The surface that the binder covered on trans-aconitate 2-methyltransferase was a largely hydrophobic stretch of β-strand, bordered by helices and loops bearing charged side chains. The binder was a nanobody, numbered here sequentially along its chain, as is the target. All structures and binding effects below were computed, and none was measured.

Target sequence: MPTTLKAAGPPPTTVGTMDYAAIYDPDTDVDRHYTRATGRRIRRWFRPGDRVLEFGCATGLMTALFAERDVRIHALERSPEYVARAQARALPQTTVHEGSILEWTPPGRFEHVVATNIVGELDDPGAFLVHCREHLAPGGLLHLTANNPRSLHRLVAREMGLLDDLGAVSERGARYASSPLLSAEDIETLARAAGLICLHRSGVVVKPLTNGQLAELPDAVIDGLDALTRELPGHGALNLFIFAAEDAR

Starting nanobody: QVQLAESGGGLVQAGGSLRLSCAASGRIDSFNLMGWFRQAPGKERDFVAGITFDLGRTYYADSVKGRFTITRDNYKNTLYLQMDSLKPEDTAVYYCKGIRLNLEEGTVSHVWGQGTLVTVSS

Co-folded model of the target and the binder:
Amino acid sequence: MPTTLKAAGPPPTTVGTMDYAAIYDPDTDVDRHYTRATGRRIRRWFRPGDRVLEFGCATGLMTALFAERDVRIHALERSPEYVARAQARALPQTTVHEGSILEWTPPGRFEHVVATNIVGELDDPGAFLVHCREHLAPGGLLHLTANNPRSLHRLVAREMGLLDDLGAVSERGARYASSPLLSAEDIETLARAAGLICLHRSGVVVKPLTNGQLAELPDAVIDGLDALTRELPGHGALNLFIFAAEDAR
Amino acid sequence: QVQLAESGGGLVQAGGSLRLSCAASGRIDSFNLMGWFRQAPGKERDFVAGITFDLGRTYYADSVKGRFTITRDNYKNTLYLQMDSLKPEDTAVYYCKGIRLNLEEGTVSHVWGQGTLVTVSS
């Protein structure tokens, strides 16, 4: 299954072109690595009794990592099947809600709002960011991830002639109507317009290889690639942002 | 523990200018974000301006854009707020703030100054 680019465009014009349609980002085996690294990094910020709002919890894999801490979790997912699977985990202090991101009204304000790999898929990412800011408690943090157009494997693909522009949809991506990747600067600009200040930006898992190639590696290797983001902070598979509301204390 | 101390407040006529300073007792490059907030009588504390450490990216409340300029001097460990075209609405106690993240522990430290009064007369 393809792991990096979501869709295929017209057939490539060059012989020997790497098949980026085979790069698939499943929410199963290889995605667990990104979910685990992200979830462990985000939950470091949790304090006992904090309220956590998670947008797009899917089957609750990251939610389960959060629930290992003494926090109260509200998780939102639109897919009834994913909601049922997340609810079946019976996580402590956790409520899984079925609903649409912008139409569901969160129950109050939260010390942590979590938005992993959502912003790049939205028609109106700015409105979503305003929605996130409005539900931050005083001093609260928005934790946000997005696919990184400057991920190491994408830089390699560009140098191989497989990718013309780091932000551009590949020929394959155009066929599947994939959206272009948002740069870290694009995300910060949208967040700034939404009244959010970026306190920190880092990477999650330096990705030298496709998801298919990474799927066979031991967890310890993936942990090392995640730690390597300290040396290569702009070249992780994901960008991870910590935002605060600009009107926060 | 770094401490912040504001200075430069005072009485000024509308249309005038002031420059606020925020002296740190230690290195300001340890803050991920520094900024200015203000509190008018009977109102909540409002964001005015901020500057990130790494890229020096600046942020301004809409009410002060084009009139106020935030800068920092890492050598002097001092944050500045240049306030031009002052209005009576700008009358407030102005506070300097620093935010420091500890990424390993996942903690946020907030450091506030004691404030400096700015009064803008019509």

Each step edited the reference, meaning the best design up to that point, and was compared with it.

Step 1 assessed R57T in CDR2, and the variant was predicted to bind about as strongly as the reference. The arginine had formed a salt bridge with target E188 while lying near the like charge of target R192. Threonine only grazed R192, so the lost attraction and the relieved repulsion may have cancelled. The reference stayed.

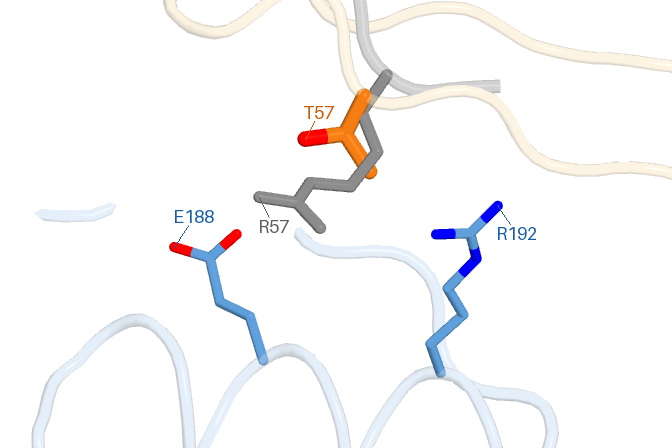
R57T beside target E188 and R192, with the old side chain gray, the new one orange and target residues blue. Each close-up shows one of several predicted models, with close polar atoms joined by dashes; only those that persist from model to model count as bonds in the text.

Once V108E was introduced in CDR3 at step 2, the modelled interaction weakened. Valine had rested against target W45, whereas glutamate merely brushed W45, R47, G139 and L141. Binder E105 also lost its backbone hydrogen bond to target R47. A carboxylate was probably a poor exchange for a nonpolar contact, and the edit was dropped.

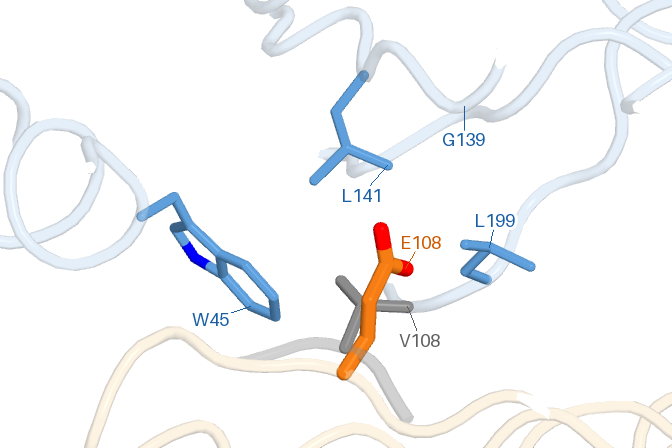
V108E with target W45, G139, L141 and L199.

Step 3 placed L101H in CDR3: likely a far poorer binder than the reference. Leucine had nestled against target W45, L199 and H200. The histidine variant could not be placed reliably on the target, so its contacts were unknown, but a polar ring plausibly suited this greasy spot badly. Leucine was retained.

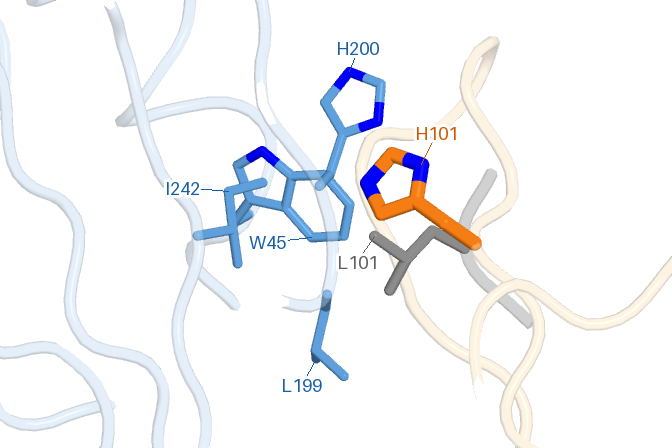
L101H overlaid on the earlier design's pose, with target W45, L199, H200 and I242.

Introducing G106D in CDR3 at step 4 brought a steep decline in predicted binding. The glycine backbone had hydrogen-bonded to target R47, and the variant had no dependable binding geometry. Although aspartate near arginine might sound attractive, the loop may have needed glycine's small size or conformational freedom. Glycine stayed.

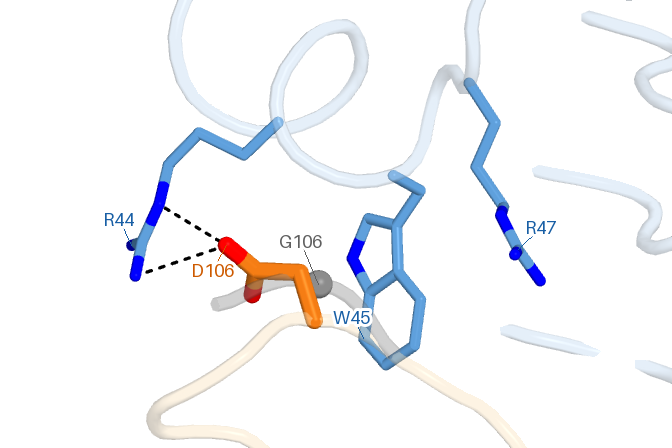
G106D with target R44, W45 and R47.

At step 5, Y59N in CDR2 greatly destabilized the modelled complex and was discarded. Tyrosine had lain against target R192 and I197, while asparagine reached only R192. Hydrogen bonds from binder N32 to the target L199 backbone and from the binder T58 backbone to target R192 also vanished. The broad ring seemed to help seat the surrounding loops.

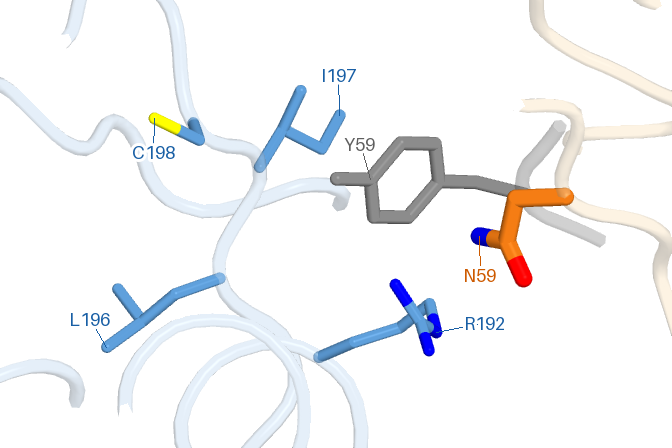
Y59N with target R192, L196, I197 and C198.

Step 6 assessed G56D in CDR2, and the variant was predicted to bind more strongly than the reference. Neither glycine nor aspartate held steady contact with the target, so the contacts did not explain the gain. This variant became the reference.

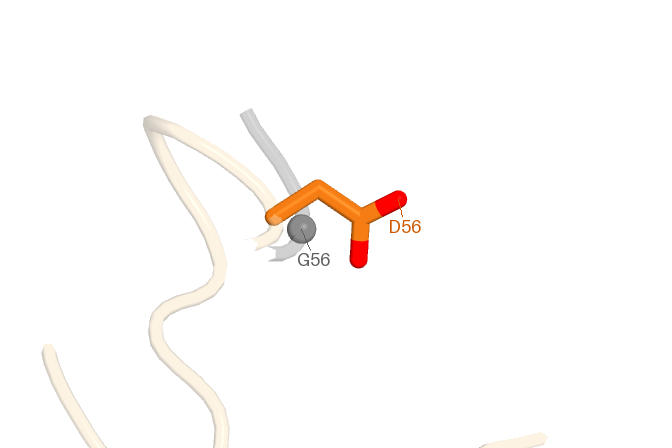
G56D, with no target residue close enough to be drawn.

Once V108R was introduced in CDR3 at step 7, the predicted interaction weakened. Arginine traded valine's contact with target W45 for packing against L141 and a hydrogen bond to the G139 backbone. Binder E44 gained a salt bridge with target R249, and binder L101 gained contact with target H200. However, binder N32 lost its bond to target L199, and binder L33 slipped off target I197. These CDR1 losses perhaps outweighed the gains, and the reference stood.

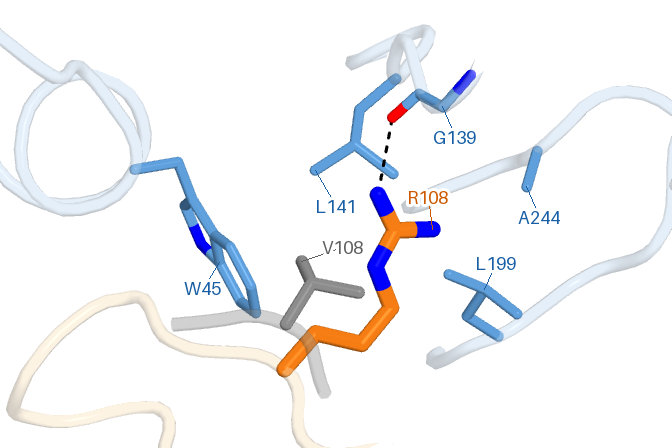
V108R with target W45, G139, L141, L199 and A244.

Step 8 combined L33F in CDR1 with V108R in CDR3: likely a better binder than the reference. Phenylalanine covered target I197 and L199, as leucine had. Arginine again left target W45, bonding to the G139 backbone and leaning on G139 and L141. Since V108R alone had fared worse, L33F made the difference in this pairing, perhaps because the larger ring kept hold of the strand while arginine reached the loop. L33F was never tested alone. Both edits entered the reference.

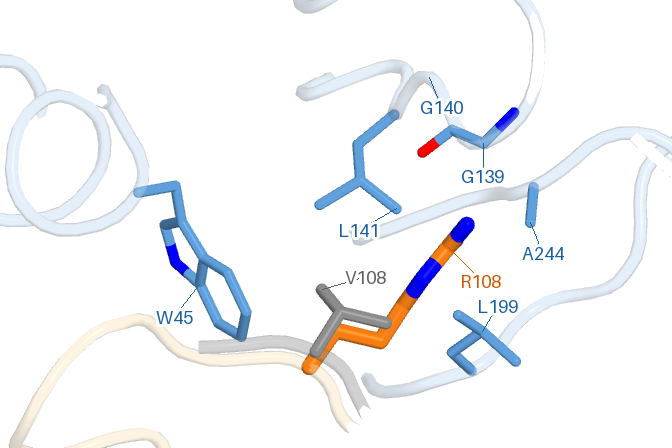
V108R in the double variant, with target W45, G139, G140, L141, L199 and A244.

Introducing N32F in CDR1 at step 9 gave a decline in predicted binding. Asparagine's hydrogen bond to the target L199 backbone was replaced by ring contact with H200. Binder D54 gained a hydrogen bond to target H200, while framework F37 lost touch with target D247. The strand's backbone apparently favored a polar partner, so asparagine was kept.

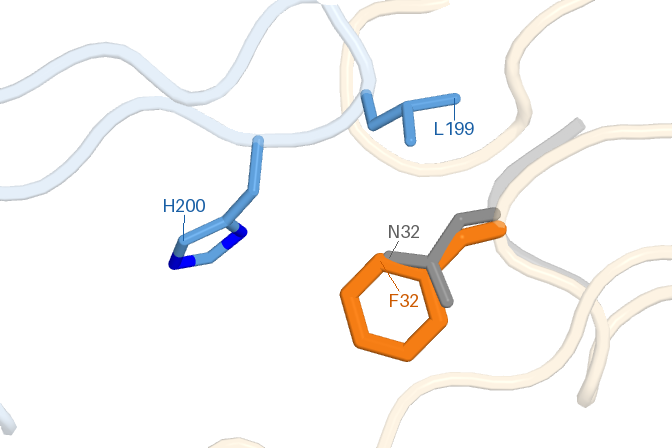
N32F with target L199 and H200.

At step 10, R57E in CDR2 destabilized the modelled complex. The charge reversal swapped partners: arginine had paired with target E188 and faced the like charge of R192, whereas glutamate paired with R192 and faced E188. Each thus met both attraction and repulsion, and the contacts alone did not show why glutamate fared worse. The edit was set aside.

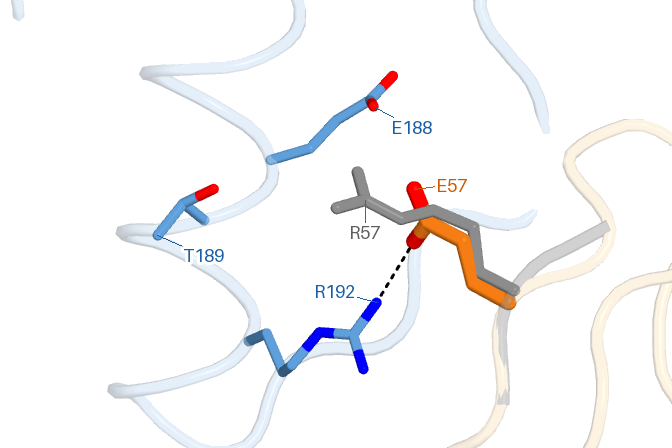
R57E with target E188, T189 and R192.

Step 11 assessed R57K in CDR2 together with K97R in CDR3, and the variant was predicted to bind less strongly than the reference. Lysine at 57 lost the salt bridge and only skimmed target E185 and E188. At 97, lysine had been marginally in touch with target A248, and arginine was just as marginal against D247 and A248. Framework F47 also left target I197. Conserving charge had not conserved contacts, but neither edit could be blamed individually, and neither was kept.

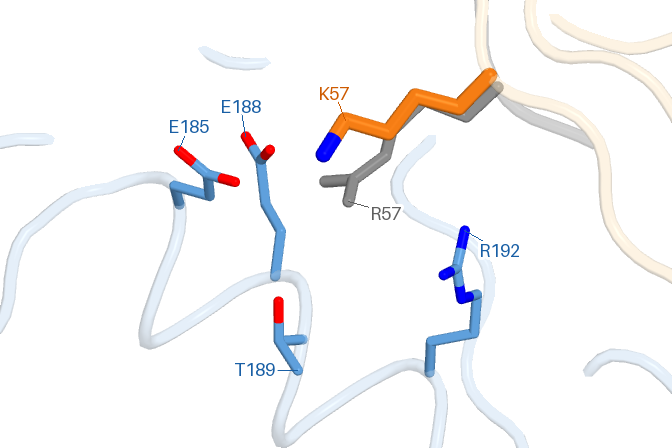
R57K with target E185, E188, T189 and R192.

Once E104L was introduced in CDR3 at step 12, the computed interaction weakened. Glutamate had formed a salt bridge with target R230, while leucine scarcely reached target R44. A nonpolar side chain presumably had little to offer between these arginines, and glutamate remained.

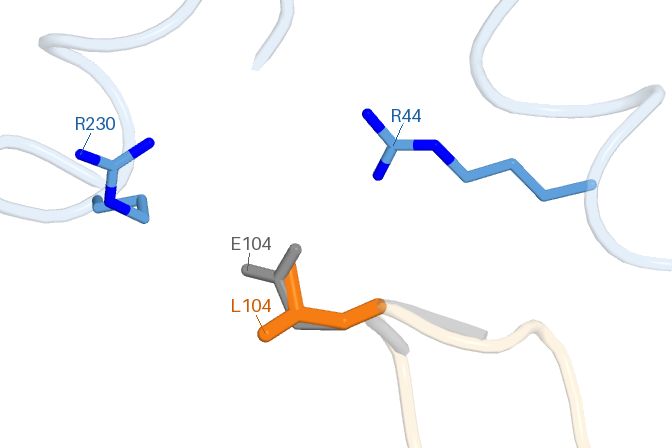
E104L with target R44 and R230.

Step 13 placed H110D in CDR3: likely a better binder than the reference. Neither residue touched the target consistently. Elsewhere, binder L101 gained contact with target I242 and binder R108 added a hydrogen bond to the target G140 backbone, although framework F47 lost target I197. The benefit may have come indirectly, through the way CDR3 settled. This variant became the reference.

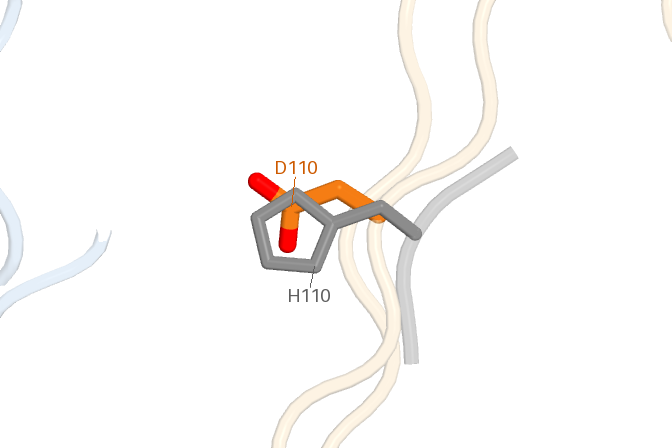
H110D, with no target residue near enough to be shown.

Introducing L101Y in CDR3 at step 14 produced a sharp decline in predicted binding. Leucine had fitted among target W45, L199 and I242, and the tyrosine variant yielded no trustworthy placement. Together with the histidine result, this suggested a site suited to a branched aliphatic side chain and unsuited to rigid rings with polar groups. Leucine stayed.

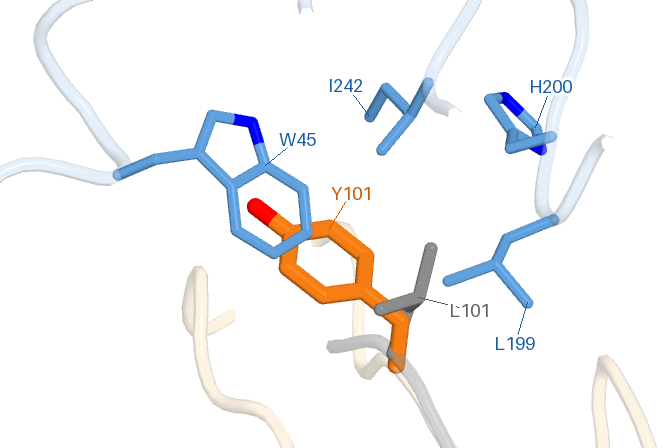
L101Y overlaid on the earlier design's pose, with target W45, L199, H200 and I242.

At step 15, R108S in CDR3 severely destabilized the modelled complex. Arginine had lain against target G139 and hydrogen-bonded to the backbones of G139 and G140. Serine made only glancing contact with target W45 and L141. It was probably too short to reach the loop and too small to pack as valine once had. It was not adopted.

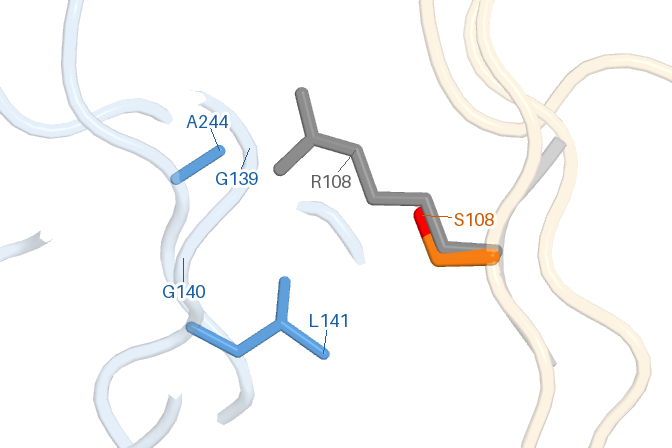
R108S with target G139, G140, L141 and A244.

Step 16 assessed F33K in CDR1 together with R57L in CDR2, and the variant was predicted to bind far less strongly than the reference. Lysine still lay across target I197 and L199, but brought a charge to that hydrophobic patch. Leucine gave up arginine's salt bridge with target E188 and its proximity to the like charges of R192 and R201, hardly contacting even R192. Binder L55 lost its packing against target C198, and binder Y59 its hydrogen bond to that residue's backbone. The edits' effects could not be separated, and both were dropped.

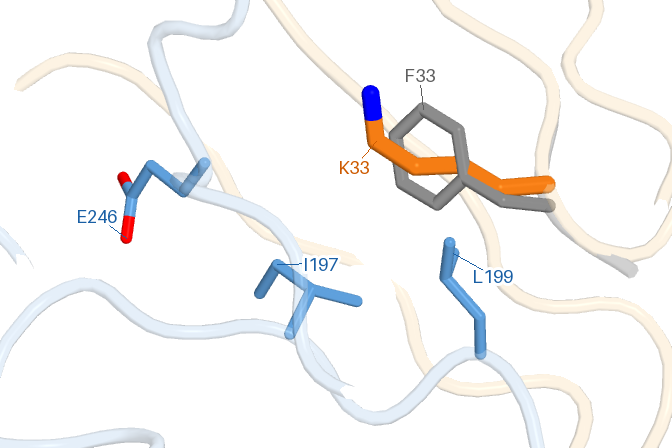
F33K with target I197, L199 and E246.

The best design overall was therefore the reference from step 13, carrying L33F, G56D, V108R and H110D. It was predicted to bind far better than the starting nanobody, with a confidently modelled interface.

Final nanobody: QVQLAESGGGLVQAGGSLRLSCAASGRIDSFNFMGWFRQAPGKERDFVAGITFDLDRTYYADSVKGRFTITRDNYKNTLYLQMDSLKPEDTAVYYCKGIRLNLEEGTRSDVWGQGTLVTVSS

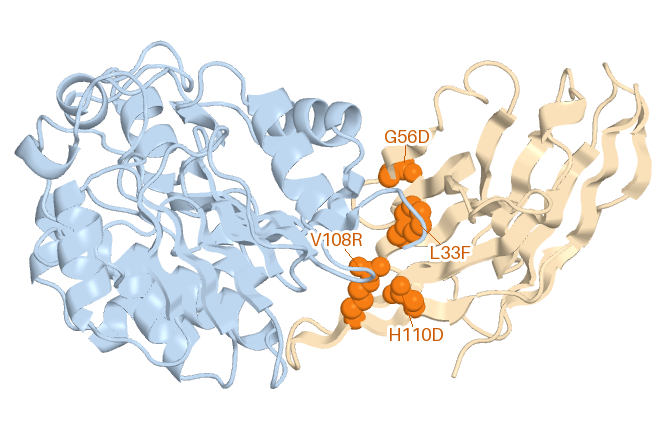
The whole final complex, with the target pale blue, the binder pale orange and side chains that differ from the start as orange spheres.

The predictions favored a binder that covered the target's hydrophobic center, I197, L199, I242 and W45, using phenylalanine at 33, tyrosine at 59 and leucine at 101, with binder I99 and L103 alongside. Around that center, they favored hydrogen bonds involving backbone atoms: binder N32 to target L199, binder Y59 to target C198, binder G106 to target R47, and binder R108 to target G139 and G140. Arginine at 108 was favored only in the company of F33.

At the edges, the predictions favored glutamate over leucine at 104, and aspartate at 56 and 110, neither of which made steady target contact. Position 57, facing mixed charges, accepted arginine or threonine better than glutamate. The changes to avoid were polar rings at 101, aspartate in place of glycine at 106, a small polar residue at 59, phenylalanine at 32, and glutamate or serine at 108.